User: What is the target, and where does this minibinder sit on it?

Target: MNFNLRVLPELYSIYKLKDLSNIELPKTREFFSLTVTDDEYSLISSVEIDSEYESVSRNWKCIKVDGELPFDAVGVTASLCSAVANGGVSLFAVCTHDRDFILIEENTLEQAIELLKGAGHKFDL

Starting binder: MRRELVYQKTYRYTRDGRDERLKLFLFLVTDPDGREYYEAEDDFYDDDGEIFAVVTYPYRADDLDEAIDAAEAFARLFINN

Predicted starting complex, target first:
Amino acid sequence: MNFNLRVLPELYSIYKLKDLSNIELPKTREFFSLTVTDDEYSLISSVEIDSEYESVSRNWKCIKVDGELPFDAVGVTASLCSAVANGGVSLFAVCTHDRDFILIEENTLEQAIELLKGAGHKFDL
Amino acid sequence: MRRELVYQKTYRYTRDGRDERLKLFLFLVTDPDGREYYEAEDDFYDDDGEIFAVVTYPYRADDLDEAIDAAEAFARLFINN
């Protein structure tokens, strides 16, 4: 199954937060992902944050799968991730009910794009 | 891990003069050890229909109604500001 992909224009940081104080939705509607688990608070954002964090990984680019995906579209994220990871490129994935996102370090983005094109996917923009 | 959708609700609201939508999904999650918990996913859409934010948060509630109340209360913190 082949998808239309789009590289979002912003640079993203992946934070491990100490707490959720001062976390707000972005005014610019840039992509934002907050995941809370028993072990950590993980934030993906292109906007510099005021909250204290334990660590940050900077200079990521985000690839978005265009269009709504049916929830039962099994293996979409796994297929995309496998295409990139099998080429030796590190990634971080975010899955939502309706959308998939893949974060790629900026310095390997061109390689990731070539791997995804080689798997038959197309890039818009 | 098994993830079953057990509740959903869409909120429409205005923020900074623009219409937005929150799609709240609540899942019953069964981990590989057989433990169950609820997980809320709040997906935020702009007025062009593009998702711009996702918040995922677990709840250790005893029943579905308790989990729904908690998830809705937390989600409202983002849309009432």

Expert: The target is a CASTOR ACT domain-containing protein from Pseudoalteromonas, possibly just one domain. The binder's fourth strand pairs with the target strand spanning Phe32 to Val36, flanked by target loops around Leu25 and His97. All structures and outcomes here are computed by comparing predicted interfaces, not measured. Each round modifies the best design so far, and residues are the binder's unless marked as the target's.

User: Lys23 forms a salt bridge with target Asp98, and Phe44 rests on target Leu25. Does Lys23His with Phe44Met gain affinity?

Expert: No, predicted affinity falls, so the starting design stays. Met44 keeps its contact, but His23 hardly reaches target Asp98. Losing the charge pair may contribute.

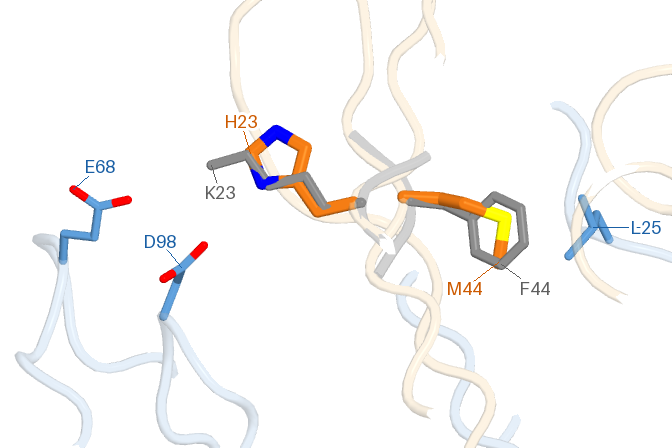
Lys23His and Phe44Met, with old side chains gray, new ones orange, and target Leu25, Glu68 and Asp98 blue. Here and below, any dashes link polar atoms that lie close in one sampled model; the text follows the consensus of the predictions, so the two can differ.

User: Phe25 lies against target His97, and Pro58 against target Val36 and Thr37. What follows from Phe25Tyr with Pro58Asp?

Expert: Improvement, as predicted, and both carry forward. Tyr25 keeps its packing and adds a hydrogen bond to target Asp98. Asp58 makes little contact, though unlike proline it has a backbone NH available for strand pairing. Either swap could help.

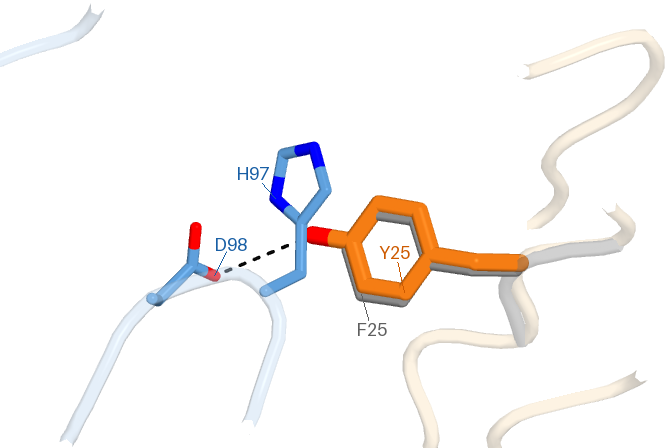
Phe25Tyr beside target His97 and Asp98.

User: Neither Gln8 in the first strand nor Leu77 in the helix has a lasting target contact. Where does Gln8Glu with Leu77Arg stand?

Expert: Ahead in predicted binding, so both are kept. Arg77 hydrogen-bonds to the backbone of target Leu20 while Glu8 stays out of contact, making arginine's long reach the likelier explanation.

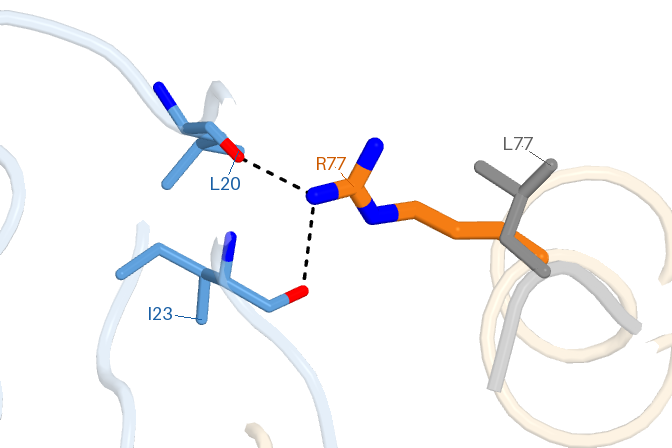
Leu77Arg beside target Leu20 and Ile23.

User: Loop residue Ile51 meets target Thr96, Arg99 and Phe101, Tyr57 meets target Val36, and Asn81 has no partner. Do Ile51Phe, Tyr57Lys and Asn81Gln make a better binder?

Expert: Yes, by prediction, and all three carry forward. Phe51 additionally reaches target Phe31, Lys57 still lies on target Val36, and Gln81 remains free. The larger ring plausibly fills an aromatic patch, though its share is not isolated.

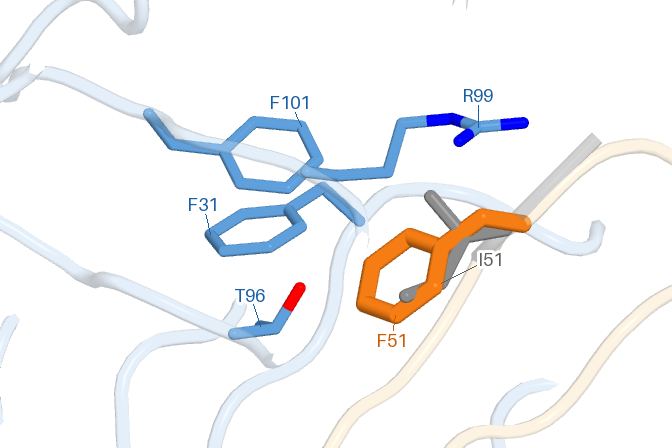
Ile51Phe among target Phe31, Thr96, Arg99 and Phe101.

User: Glu20 grazes target Arg29, Tyr45 hydrogen-bonds to target Asp98, and Asp58 now pairs with target Val36's backbone. Do Glu20Gln, Tyr45Lys and Asp58Tyr raise affinity?

Expert: No, modelled affinity drops. Gln20 loses contact and Tyr58 adds target Thr37. Lys45 forms a salt bridge with target Asp98 but sits near target Arg99, whose repulsion may offset it.

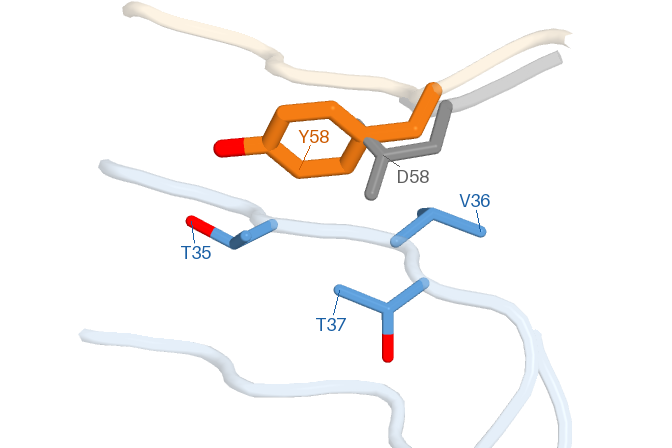
Asp58Tyr beside target Thr35, Val36 and Thr37.

User: Val29 is off the interface, and loop residue Arg60 brushes target Asp38. What effect does Val29Ile with Arg60Lys have?

Expert: None to speak of in the prediction, so neither is kept. Ile29 stays uninvolved, and Lys60 forms a salt bridge with target Asp38, perhaps too exposed to water to matter.

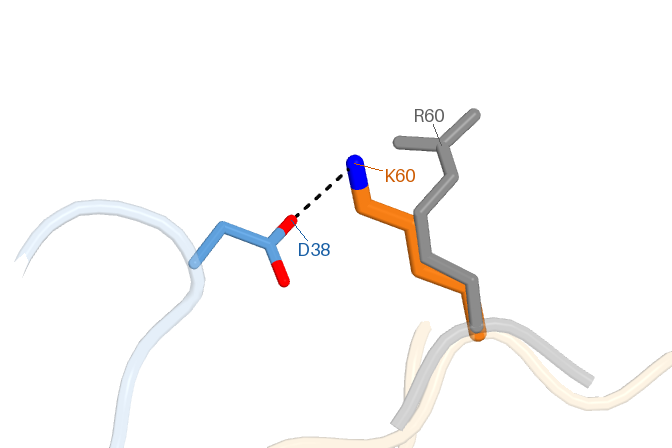
Arg60Lys beside target Asp38.

User: Tyr13 grazes target Leu25, and Lys57 meets target Val36. Phe52 covers target Leu25, Pro26 and Arg29 while pairing with target Phe32's backbone. Where do Tyr13Ser, Phe52His and Lys57Phe place the design?

Expert: Far behind in predicted binding. The binder docks differently, with none of the three in stable contact. Histidine may be too polar to replace Phe52, though the other swaps could contribute.

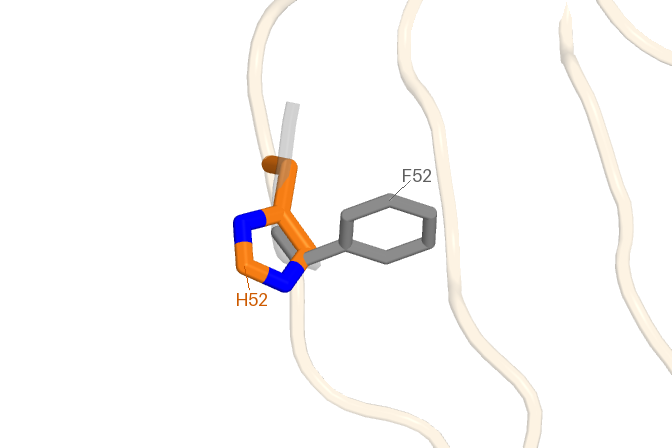
Phe52His with the binders superimposed and no target residue drawn.

User: Phe27 touches target His97, Glu41 hydrogen-bonds to that residue's backbone, and Glu50 forms a salt bridge with target Lys64. Is the binder better with Phe27Leu, Glu41Pro and Glu50Met?

Expert: No, it is predicted to be much poorer and cannot be placed reliably. Proline probably distorts the third strand, and methionine cannot supply the salt bridge.

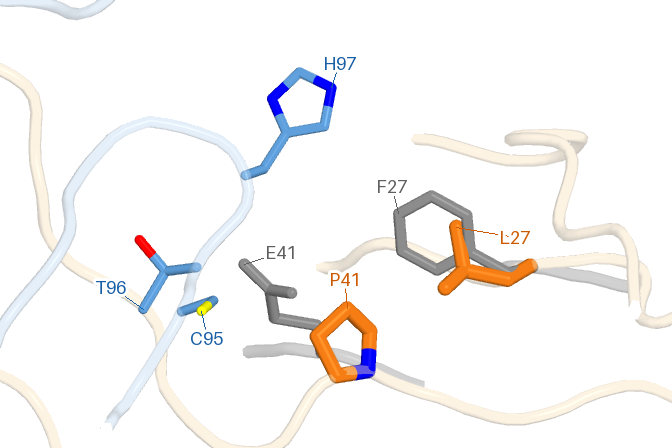
Glu41Pro and Phe27Leu overlaid on the earlier pose, with target Cys95, Thr96 and His97.

User: Ala53 sits against target Phe32, and Lys57 against target Val36. Does Ala53Leu with Lys57Asn increase affinity?

Expert: No, computed affinity falls sharply. Both keep their partners and Leu53 reaches target Leu25, but Arg15 and Phe52 lose contacts with that residue. The added bulk may crowd them, although Asn57 could also be costly.

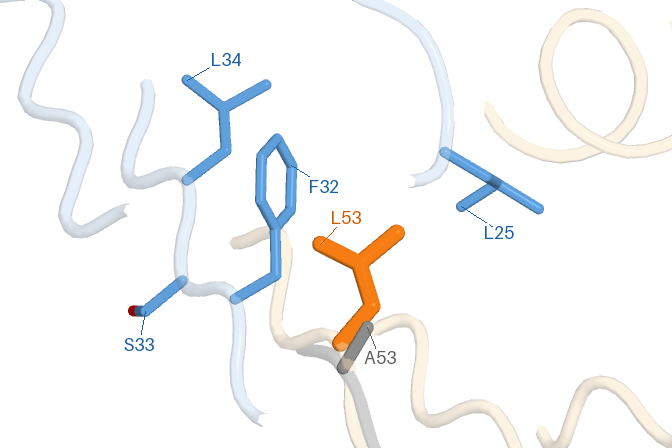
Ala53Leu among target Leu25, Phe32, Ser33 and Leu34.

User: Arg15 hydrogen-bonds to the backbone of target Leu25 and Pro26, Arg60 brushes target Asp38, and helix residue Phe78 contacts target Leu25 and Leu34. What verdict describes Arg15Phe, Arg60Asn and Phe78Thr?

Expert: Decline, in predicted binding. Phe15 leans on target Arg29, Asn60 hydrogen-bonds to target Asp38, and Thr78 scarcely reaches target Leu25. Losing Arg15's hydrogen bonds and some hydrophobic cover probably loosens the hold on that loop.

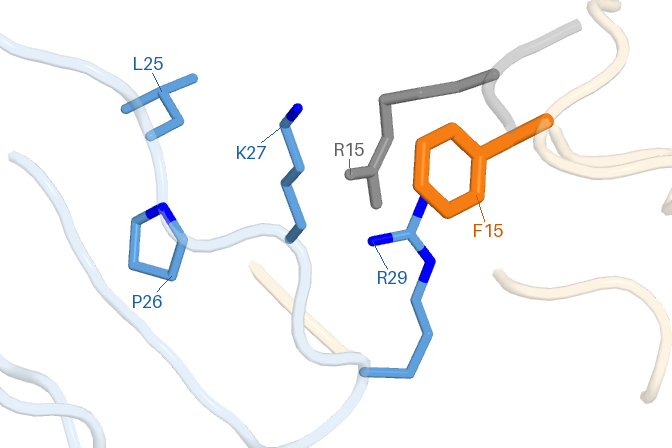
Arg15Phe beside target Leu25, Pro26, Lys27 and Arg29.

User: Loop residue Asp16 skims target Lys27, and Phe78 covers target Leu25 and Leu34. Where does Asp16Tyr with Phe78Leu stand?

Expert: About level with the best design so far in the prediction, so neither is adopted. Tyr16 settles against target Lys27, while Leu78 only skims target residues 23 to 25. Either the effects cancel or the ring at 78 is dispensable.

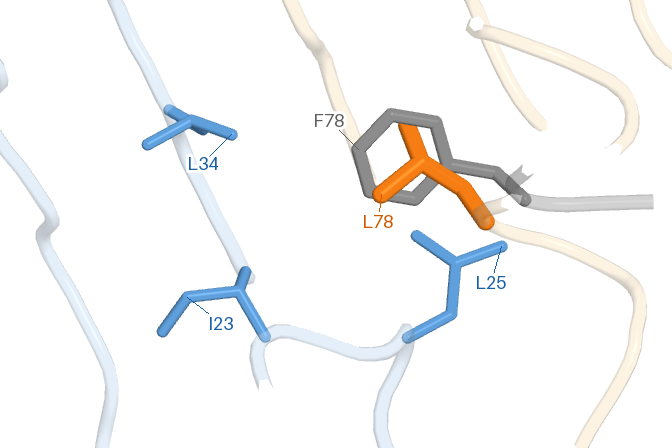
Phe78Leu near target Ile23, Leu25 and Leu34.

User: Glu50 pairs with target Lys64, Phe51 fills the aromatic patch, and Phe52 covers the target's Leu25 loop. Do Glu50Lys, Phe51Leu and Phe52Lys give a better binder?

Expert: No, a far poorer one is predicted, with no dependable docking. Likely causes are a positive charge facing target Lys64 and the removal of two neighbouring rings.

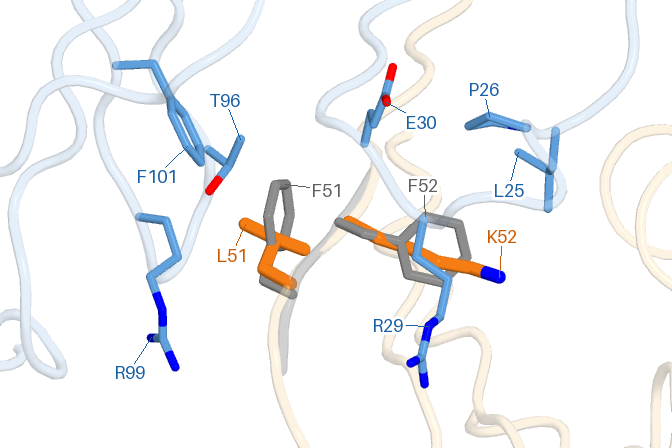
Phe51Leu and Phe52Lys overlaid on the earlier pose, with target Leu25, Pro26, Arg29, Thr96, Arg99 and Phe101.

User: Val54 pairs with the target strand and touches target Ser33 and Thr96. Lys57 meets target Val36, and Arg77 bonds to target Leu20. Do Val54Met, Lys57Ala and Arg77Ile gain affinity?

Expert: No, predicted affinity drops steeply. Strand pairing and position 57's contact persist, but Met54 loses target Ser33 and Ile77 loses the hydrogen bond. Methionine may fit less well than compact valine, though the causes cannot be separated.

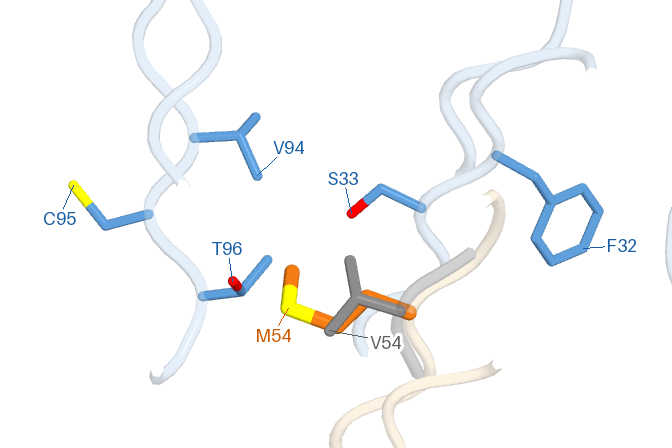
Val54Met among target Phe32, Ser33, Val94, Cys95 and Thr96.

User: Tyr13 grazes target Leu25, and Phe44 presses against it. What comes of Tyr13Glu with Phe44Tyr?

Expert: Decline, as modelled. Tyr44 keeps the contact, but Glu13 and Arg15 lose target Leu25. Added polarity may be unwelcome around this leucine.

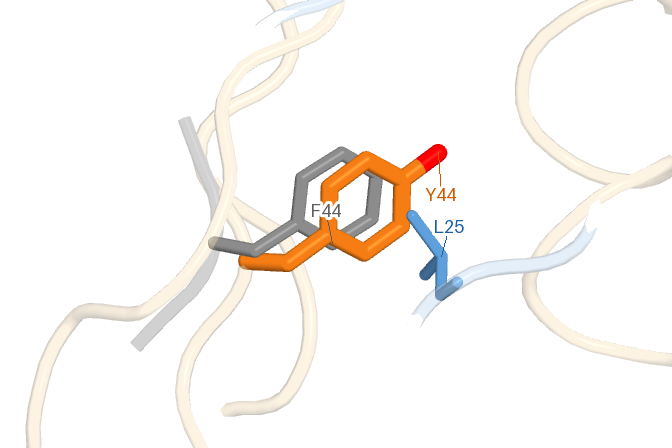
Phe44Tyr beside target Leu25.

User: With Phe44 on target Leu25 and Lys57 on target Val36, where does Phe44Tyr plus Lys57Arg stand?

Expert: Far behind in the prediction, with no trustworthy placement whose contacts could explain it. Tyr44 also appears in the previous round's milder loss, so Arg57 or the combination may do further harm.

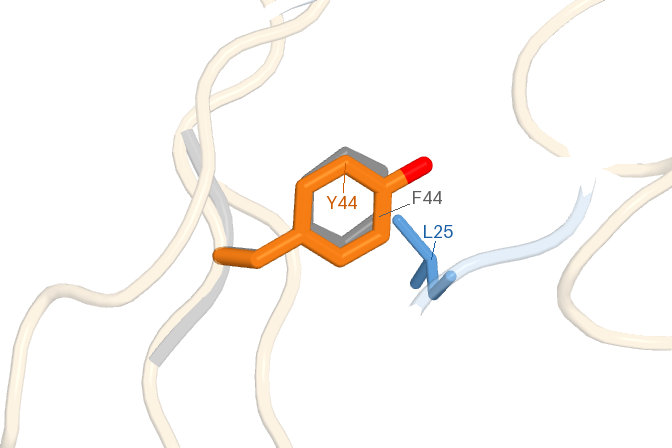
Phe44Tyr overlaid on the earlier pose, with target Leu25.

User: Phe52 and Phe78 both contact target Leu25, and Arg60 brushes target Asp38. Is the version with Phe52Tyr, Arg60Ser and Phe78Arg better?

Expert: No, it is expected to bind far more poorly. The binder shifts, leaving Tyr52 grazing target Leu125 and the other two without partners. A hydroxyl and a charge probably disrupt the hydrophobic cluster.

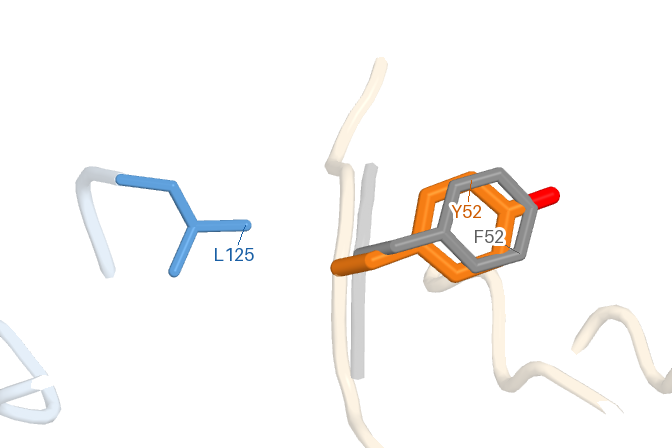
Phe52Tyr with the binders superimposed, near target Leu125.

User: Phe44 rests on target Leu25, while loop residue Asp47 has no regular partner. Does Phe44Leu with Asp47Tyr improve affinity?

Expert: No, a large loss is predicted. Leu44 keeps its contact and Tyr47 hydrogen-bonds to target Arg29, but Arg15 loses target Leu25 and Arg18 no longer packs against target Arg29. That rearrangement may outweigh the new contacts.

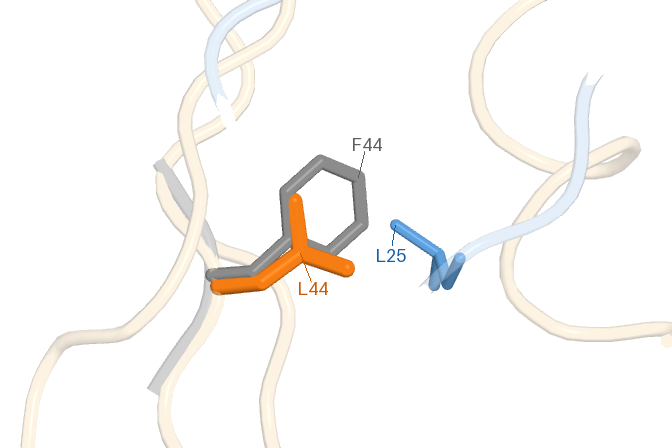
Phe44Leu beside target Leu25.

User: Thr56 pairs with the backbone of target Leu34 and Val36, and Arg77 bonds to target Leu20. What is the word for Thr56Asn with Arg77Phe?

Expert: Decline, in computed binding. Asn56 keeps the pairing and touches target Thr35, while Phe77 merely brushes target Ile23. The lost hydrogen bond and asparagine's weaker preference for strands are both plausible causes.

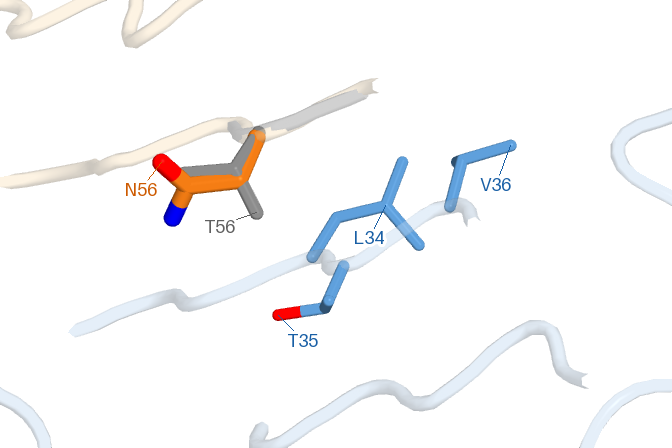
Thr56Asn beside target Leu34, Thr35 and Val36.

User: Which design is best overall?

Expert: The one from round four, carrying Gln8Glu, Phe25Tyr, Ile51Phe, Tyr57Lys, Pro58Asp, Leu77Arg and Asn81Gln. It is predicted to bind far better than the start, with a confidently modelled interface.

Its sequence: MRRELVYEKTYRYTRDGRDERLKLYLFLVTDPDGREYYEAEDDFYDDDGEFFAVVTKDYRADDLDEAIDAAEAFARRFINQ

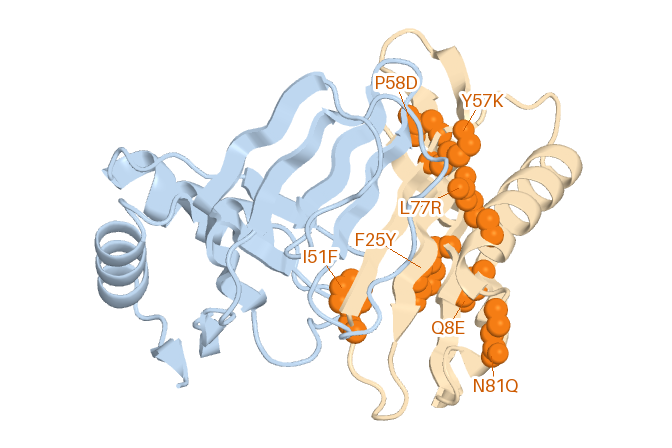
The final complex, with the target pale blue, the binder pale orange and changed side chains as orange spheres.

User: What does this target want from a binder?

Expert: The predictions favor a paired strand from binder position 52 to 58, with small Ala53, branched Val54 and Thr56, and Lys57 against target Val36. Every round replacing that lysine fares far worse, though swaps always come in groups, so single-position preferences are inferences.

Beside the strand, they favor Phe51 against target Phe31 and Phe101, with Phe44, Phe52 and a hydrophobic residue at 78 around target Leu25. At the edges, Arg15 and Arg77 bond to the target backbone, as does Glu41 at target His97. Tyr25 and Tyr45 bond to target Asp98, and Glu50 pairs with target Lys64.

They disfavor added polarity in the cluster around target Leu25, extra bulk at 53 or 54, proline within a strand, and positive charge at 45 or 50. A salt bridge from position 60 brings no evident predicted gain.